# Mutating a minibinder against ribosome-associated protein Y

The target is ribosome-associated protein Y (PSrp-1) from the Patescibacteria group.

Target sequence: MQINLKGTELELTPALKVYVESKLGSLAKFIKQFEKEGETEMRVEIARTTRHHHRGPSVFRAEANLRLPGRVLRANQDDADARAAIDKVKDKLQLEIEKYKTRLEKRSRGQK

Starting binder: SEEEELERAAREAIAALEEAIRETSSPRVRRQLERTLRRSRRALEARDYREARRLAVKGFLKGEEYKRRAAAQ

Predicted complex (target, then binder):
């Protein structure tokens, strides 16, 4: 699975890049059946949003779009901690993958 | 080139591990990570970029797990 990472209003440090790749890359085991055709891709954005508090930390948004056969799955999360936002996006996207696979199992042959 | 991309990925993972070492408060954990870093650097010097990266990522994730546990106290 290929992961394309973009940072917006923040530096993509080595630690952040490795964290994203490791955390979201772990989802590959749930979609391995779709990867042999080269049809899987994940686009990830980590963005620093406008601060809402003078004393508080920045708010970060993590967004992931996972392209699968016939569908793109999306998850996003805001958090004061970028790593926490990434963790929560992974959990949400894992649930979306489970839903996608369940729909495929319930469909008759020929479903597009 | 492919070799240049592999080297870049290995060096990036090593940089991540170096940061994790600087952030580790436990001397025992730091020593473990430092040993892993030395092994990763030796693999890099031998141009075994895949192994260098594998070791560095392993060390980095261990450091992140320790930091997560320490924050939960």
């Amino acid at each position: 699975m290929q992961i394309n990472l973009k940072g917006t209003e923040l530096e993509l440090t080595p630690a952040l890049k490795v964290y994203v790749e490791s955390k979201l890359g772990s989802l590959a085991k749930f979609i391995k059946q779709f990867e042999k055709e080269g049809e899987t891709e994940m686009r990830v954005e980590i963005a620093r949003t406008t601060r809402h508090h003078h004393r508080g930390p920045s708010v970060f948004r993590a967004e992931a779009n996972l392209r699968l056969p016939g569908r793109v799955l999306r998850a996003n999360q805001d958090d004061a901690d970028a790593r926490a936002a990434i963790d929560k996006v992974k959990d949400k996207l894992q649930l979306e993958i489970e839903k996608y696979k369940t729909r495929l199992e319930k469909r008759s042959r020929g479903q597009k | 080139s492919e070799e240049e991309e592999l080297e870049r990925a290995a060096r990036e993972a090593i940089a991540a591990l170096e940061e994790a070492i600087r952030e580790t408060s436990s001397p025992r954990v730091r020593r473990q990570l430092e040993r892993t870093l030395r092994r990763s650097r030796r693999a890099l010097e031998a141009r075994d970029y895949r192994e260098a990266r594998r070791l560095a990522v392993k060390g980095f994730l261990k450091g992140e797990e320790y930091k997560r546990r320490a924050a939960a106290q």

All structures and binding effects described here come from computation, not from measurement.

## Design 1

The starting binder is the first incumbent, the design to beat. Its E12, on helix 1, rests against target P14 and forms a salt bridge with target K17, but lies near the like-charged target E21. Binder A20 (helix 1) and G59 (helix 3) make no stable contact. Will E12L, A20I and G59A let the binder engage the target more strongly?

Prediction: Yes, more strongly, and all three mutations pass into the new incumbent. L12 touches target P14, K17 and now V18, while binder E19 replaces A16 against target A15. Leucine plausibly adds hydrophobic packing and removes a repulsion, though A59 may also steady its helix.

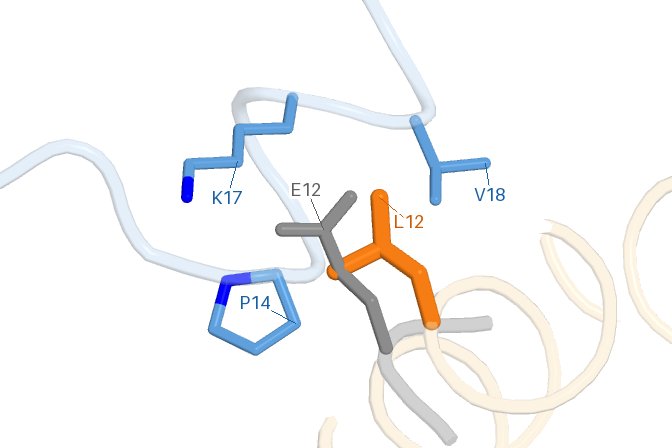
E12L beside target P14, K17 and V18, with the old side chain gray, the new one orange and target residues blue. These views use one predicted model apiece and draw its polar contacts as dashes; the text follows the consensus of the predictions, so the two can differ.

## Design 2

Binder L12 covers target P14, K17 and V18, and A13 grazes target V18. On helix 3, E64 lies against target Y19 and pairs with target R83. Can the L12F, A13Y, E64D variant out-bind the incumbent?

Prediction: No, it falls far short. No reliable binding arrangement emerges. Two adjacent aromatic rings may crowd helix 1, or the shorter acid may suit position 64 poorly.

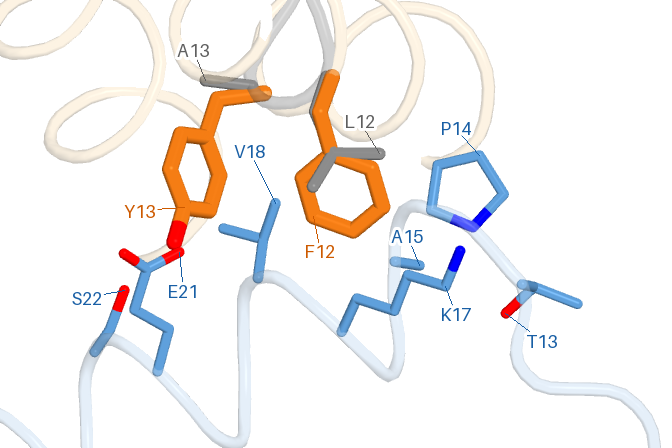
L12F and A13Y laid onto the incumbent's pose, near target P14, K17 and V18.

## Design 3

Binder E19, on helix 1, touches target A15, while F60, on helix 3, spans target A15, V18 and Y19. Do E19R and F60Y hurt binding?

Prediction: Yes, they hurt it badly. The binder can no longer be placed with confidence. The charge reversal could be responsible, as could the cost of burying tyrosine's hydroxyl against a largely nonpolar patch.

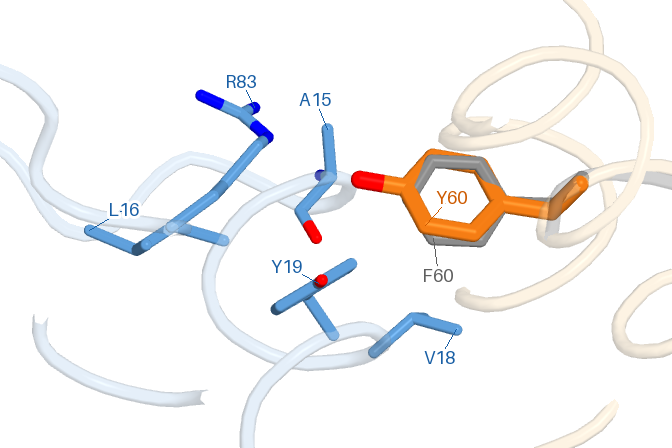
F60Y overlaid on the incumbent's pose, with target A15, V18 and Y19.

## Design 4

Along binder helix 3, R53 brushes target E21, V57 skims target V18 and S22, and F60 covers target A15, V18 and Y19. What do R53H, V57Q and F60S do to affinity?

Prediction: They lower it sharply. The bound position is uncertain. Exchanging two hydrophobic side chains for polar ones probably strips away much of the surface that meets target V18.

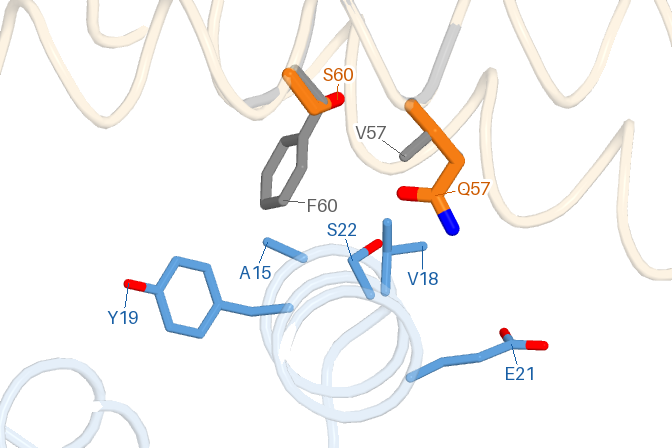
V57Q and F60S on the incumbent's pose, facing target V18, Y19 and S22.

## Design 5

Binder L12 sits on target P14, K17 and V18, and V57 lightly touches target V18 and S22. Will L12F and V57Q let the binder engage the target more strongly?

Prediction: No, much less strongly. No dependable complex forms in the model. Both mutations border target V18, where a rigid ring or a polar amide may fit badly, but their effects cannot be separated.

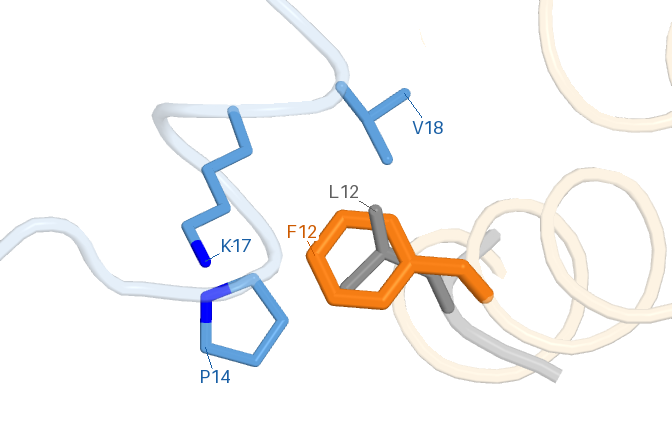
L12F with target P14, K17 and V18.

## Design 6

Binder L12 meets target P14, K17 and V18, E19 meets target A15, and F60 meets target A15, V18 and Y19. Can the L12S, E19S, F60Y variant out-bind the incumbent?

Prediction: No, it falls well short. Its placement is unresolved. Serine is small and polar, so helix 1 likely loses packing, and the added hydroxyl at position 60 may compound the loss.

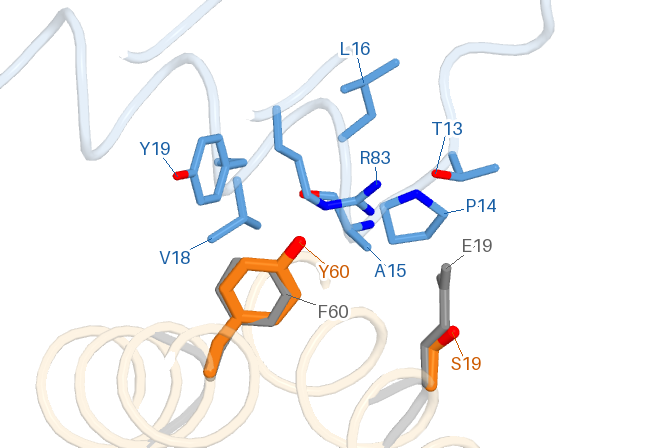
F60Y and E19S set onto the incumbent's pose, near target A15, V18 and Y19.

## Design 7

On binder helix 1, A13 just reaches target V18, A16 nestles against target P14 and V18, and E19 contacts target A15. Do A13M, A16D and E19L hurt binding?

Prediction: Yes, severely. There is no trustworthy complex to inspect. A16D is a reasonable suspect, since a carboxylate pressed against proline and valine would shed water without gaining a charged partner.

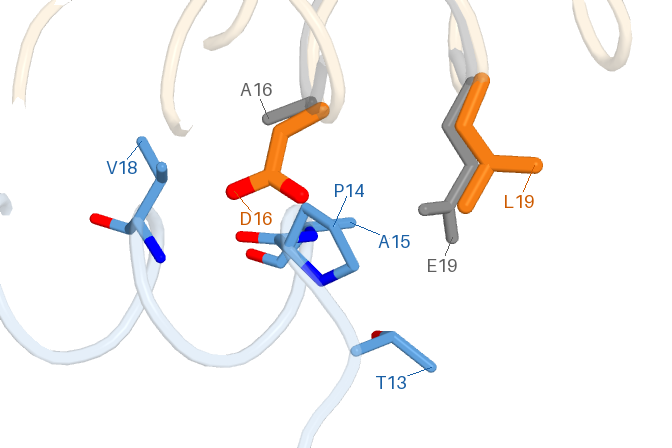
A16D and E19L laid onto the incumbent's pose, beside target P14, A15 and V18.

## Design 8

Binder A16 touches target P14 and V18 from helix 1, while F60 reaches target A15, V18 and Y19 from helix 3. What do A16M and F60V do to affinity?

Prediction: They lower it greatly. The binder finds no clear seat. Both replacements are hydrophobic, which suggests a problem of shape: methionine may not fit where alanine did. This pairing cannot reveal what valine does alone.

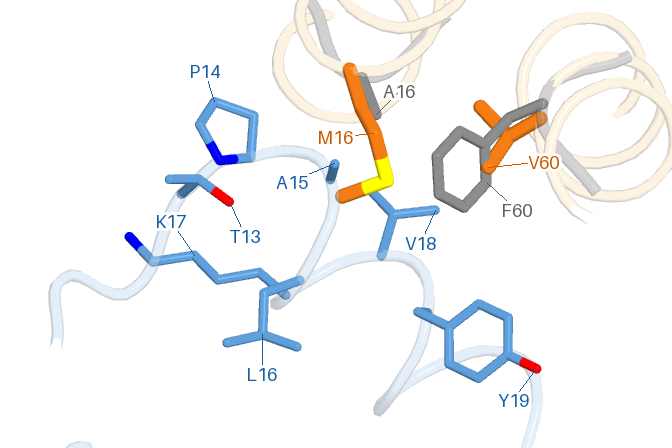
A16M and F60V on the incumbent's pose, around target P14, V18 and Y19.

## Design 9

Binder L12, A16 and E19 together cover target P14, A15, K17 and V18. Will L12D, A16G and E19R let the binder engage the target more strongly?

Prediction: No, less strongly. The binder adopts a different pose. D12 has no lasting contact, G16 grazes target R55, and R19 lies against that arginine and hydrogen-bonds to its backbone despite their like charges. Removing nonpolar surface from helix 1 may release it from the original site.

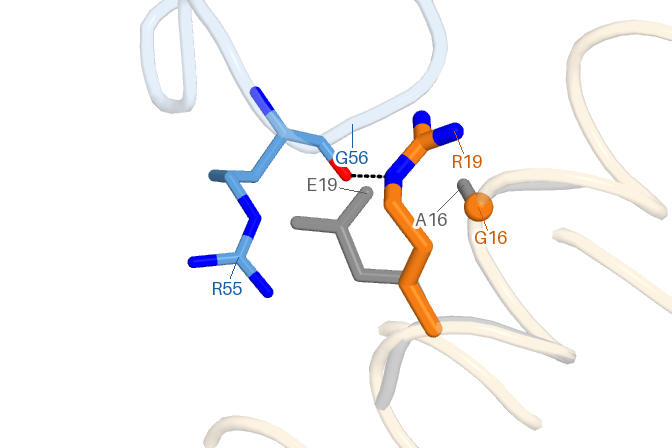
E19R and A16G near target R55 and G56, with the old binder laid onto the new pose.

## Design 10

Binder A16 abuts target P14 and V18, and L61, on helix 3, leans on target Y19 and S22. Can the A16F, L61Y variant out-bind the incumbent?

Prediction: No, it falls short by a wide margin. No convincing arrangement is found. A bulky new ring on each contacting helix may hold the binder too far from the target.

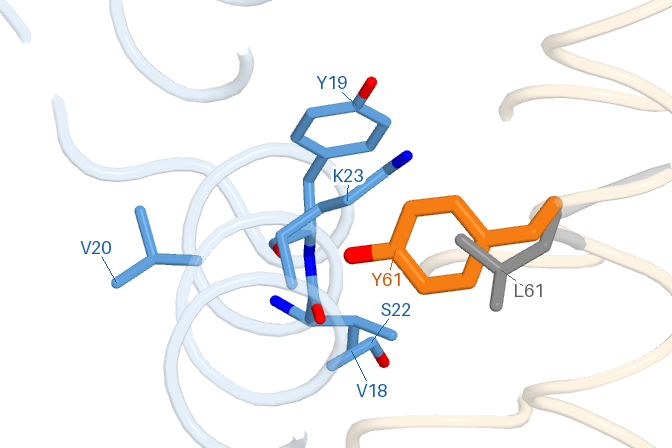
L61Y overlaid on the incumbent's pose, with target Y19, S22 and K23.

## Design 11

Binder A13 skims target V18, F60 lies across target A15, V18 and Y19, and L61 contacts target Y19 and S22. Do A13S, F60L and L61Y hurt binding?

Prediction: Yes, they hurt it greatly. The new contacts cannot be reliably assigned. Reshaping two neighbors of target Y19 may spoil the fit there, although L61Y is again not tested alone.

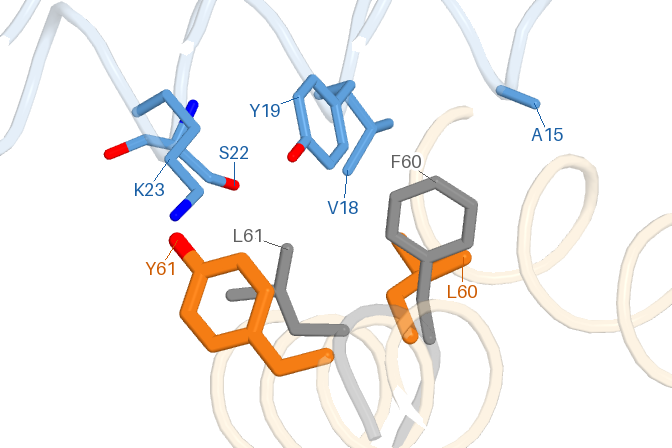
L61Y and F60L on the incumbent's pose, near target V18, Y19 and S22.

## Design 12

Binder L12 and A16 share target P14 and V18, and L12 also touches target K17. What do L12E and A16K do to affinity?

Prediction: They lower it steeply. The model gives no credible docking. The starting binder docks with glutamate at position 12, so suspicion falls mainly on the long, charged lysine in alanine's nonpolar niche.

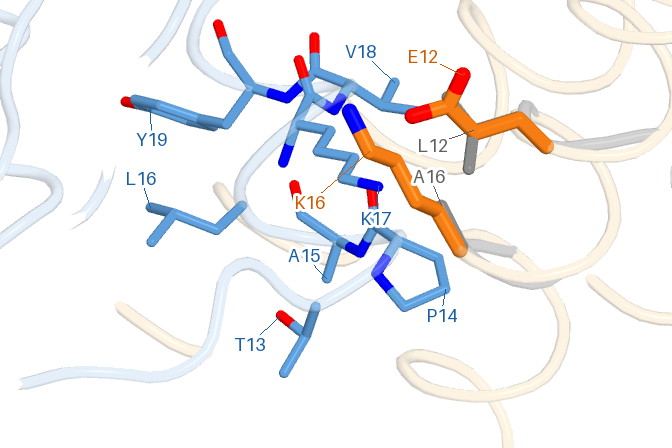
L12E and A16K set onto the incumbent's pose, beside target P14, K17 and V18.

## Design 13

Binder E19 rests on target A15, while E64 contacts target Y19 and makes a salt bridge with target R83. Will E19Q and E64D let the binder engage the target more strongly?

Prediction: No, far less strongly. Q19 now only brushes target A15, but D64 keeps both partners and the salt bridge. These modest contact changes do not explain so large a drop.

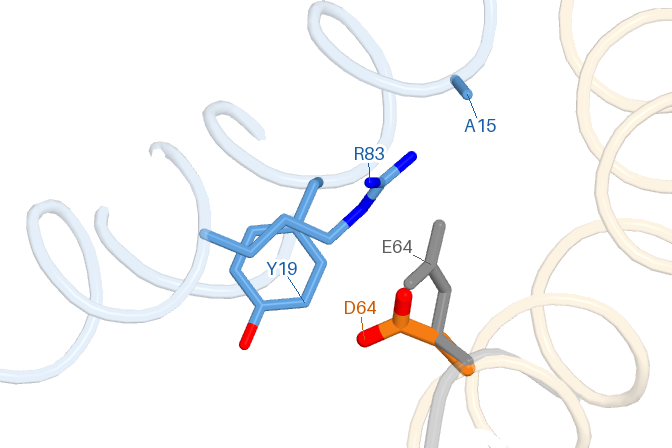
E64D with target A15, Y19 and R83.

## Design 14

Binder E64 lies against target Y19 and pairs with target R83, whereas E45 (helix 2) and K67 (helix 3) have no consistent contact. Can the E45A, E64S, K67H variant out-bind the incumbent?

Prediction: Yes, it can, and it becomes the incumbent with all three mutations. S64 keeps target Y19 but loses the salt bridge, and A45 and H67 make no stable contact. Binder E19 gains a hydrogen bond to the backbone of target A15, and R68 reaches target A84. The small serine may let the helices settle differently, though no single mutation can take the credit.

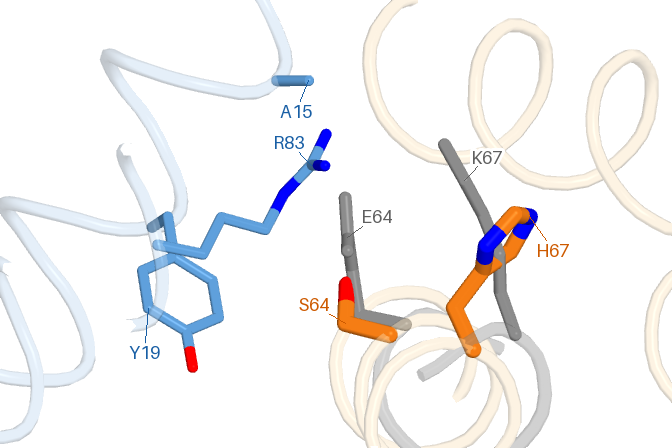
E64S and K67H near target A15, Y19 and R83.

## Design 15

Binder L12 covers target P14, K17 and V18, and I20 just reaches target R83. Do L12E and I20A, which restore the starting residues, hurt binding?

Prediction: Yes, they hurt binding. E12 retains target P14 and K17 but loses target V18. Elsewhere, binder A16 gains target A15, F60 touches target R83, and S64 hydrogen-bonds to that arginine. These gains apparently do not make up for losing the two larger hydrophobic side chains.

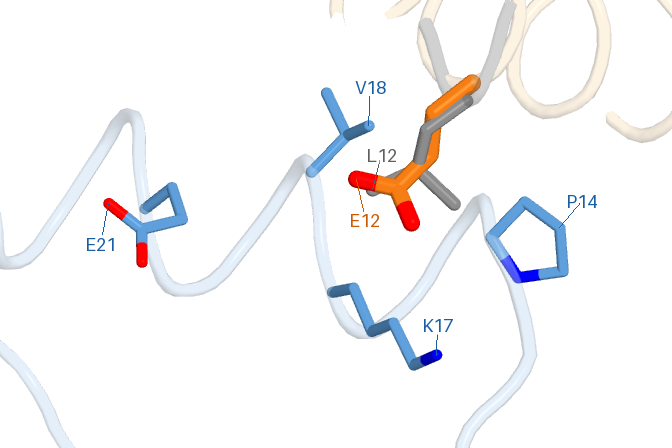
L12E beside target P14, K17, V18 and E21.

## Design 16

Binder A16 sits against target P14 and V18, E19 hydrogen-bonds to the backbone of target A15, and F60 spans target A15, V18 and Y19. What do A16L, E19D and F60H do to affinity?

Prediction: They lower it drastically. No well-defined complex results. Leucine may be too large, aspartate too short to reach the backbone, and histidine too polar for its patch.

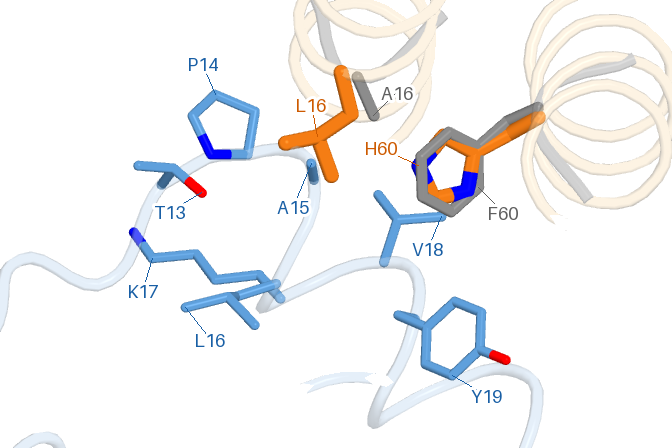
F60H and A16L laid onto the incumbent's pose, around target P14, V18 and Y19.

## Design 17

Binder A16 contacts target P14 and V18, E19 bonds to the backbone of target A15, and K62, on helix 3, has no regular target partner. Will A16F, E19R and K62D let the binder engage the target more strongly?

Prediction: No, much less strongly. Where it would sit is unclear. Crowding at position 16 is again plausible, and arginine cannot accept a hydrogen bond as glutamate's side chain does.

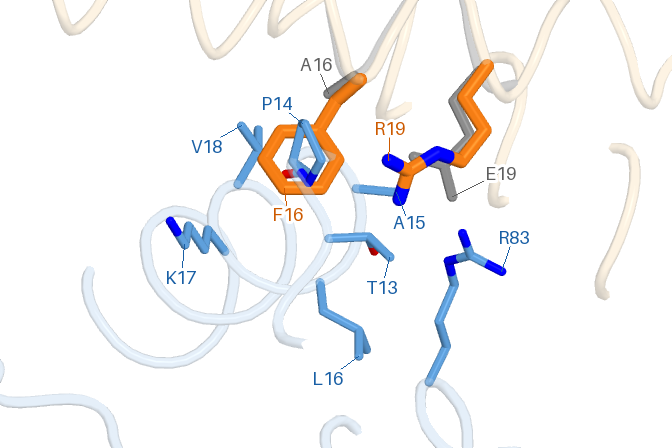
A16F and E19R on the incumbent's pose, near target P14, A15 and V18.

## Design 18

Binder F60 covers target A15, V18 and Y19. Farther along helix 3, R68 touches target A84 and forms a salt bridge with target D87. Can the F60V, R68L variant out-bind the incumbent?

Prediction: Yes, it can, and both mutations enter the new incumbent. V60 keeps only target V18, while L68 gives up the salt bridge and lies against target D81, R83 and A84. Binder A16 and I20 gain target A15, and E19 gains target T13. Valine may leave room for helix 1 to approach while leucine adds packing. F60V also appears in design 8, so its value may depend on the accompanying mutation.

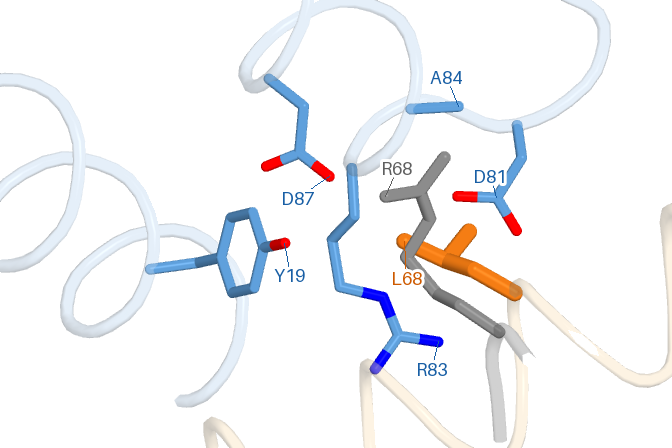
R68L with target D81, R83, A84 and D87.

## Design 19

Binder L12 meets target P14, K17 and V18, A13 grazes target V18, and A16 fits against target P14, A15 and V18. Do L12F, A13L and A16E hurt binding?

Prediction: Yes, they hurt it badly, and the incumbent stands. The variant cannot be docked reliably. Three larger side chains, one of them charged, probably overfill this close-fitting face of helix 1.

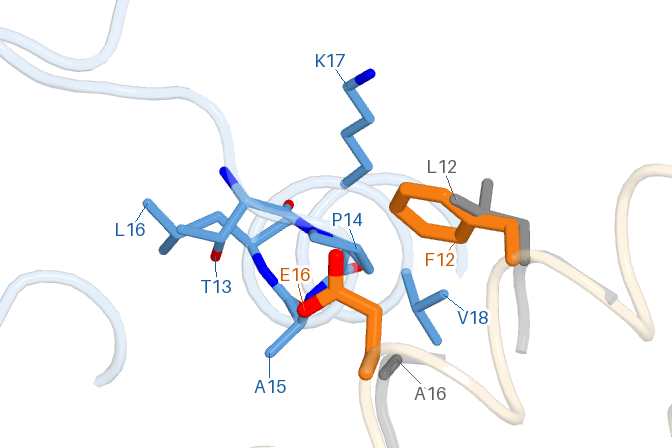
A16E and L12F overlaid on the incumbent's pose, with target P14, A15, K17 and V18.

## What the predictions favor

Design 18 is the best overall, with a confidently modelled interface and far better predicted binding than the start. It carries E12L, A20I, E45A, G59A, F60V, E64S, K67H and R68L.

Final binder: SEEEELERAARLAIAALEEIIRETSSPRVRRQLERTLRRSRRALAARDYREARRLAVKAVLKGSEYHLRAAAQ

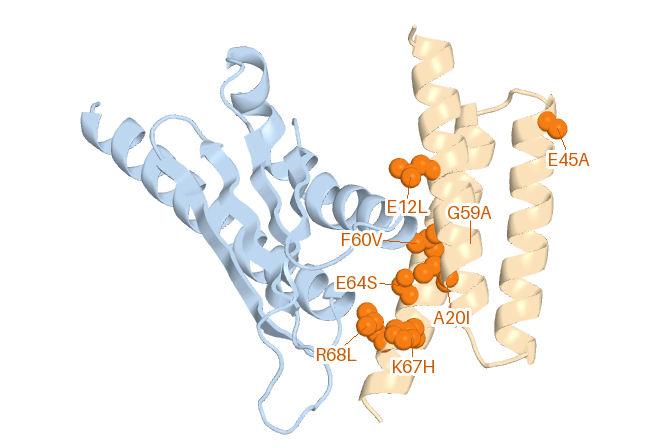
The final complex, with the target pale blue, the binder pale orange and the side chains that differ from the start as orange spheres.

On binder helix 1, the predictions favor a compact nonpolar face against target P14, A15 and V18: leucine at 12, alanine at 15 and 16, and isoleucine at 20. Acids line its edge, with E19 hydrogen-bonding to target T13 and the backbone of target A15, and E23 forming a salt bridge with target R83.

On helix 3, they favor aliphatic side chains: V57 and V60 on target V18, L61 on target Y19 and S22, and L68 on target D81, R83 and A84. In the final model, the polar S64 and H67 hydrogen-bond to target R83 and D81, respectively. Neither a ring at 60 nor salt bridges from 64 and 68 appear necessary.

The clearest thing to avoid is replacing binder A16 or E19, since every design that does so has weaker predicted binding. The predictions also disfavor designs with aromatic or polar residues at 12, replacements for A13, glutamine at 57, polar groups or leucine at 60, tyrosine at 61, or aspartate at 64. Because the mutations always come in combination, these are patterns across designs, and the effect of each substitution alone remains uncertain.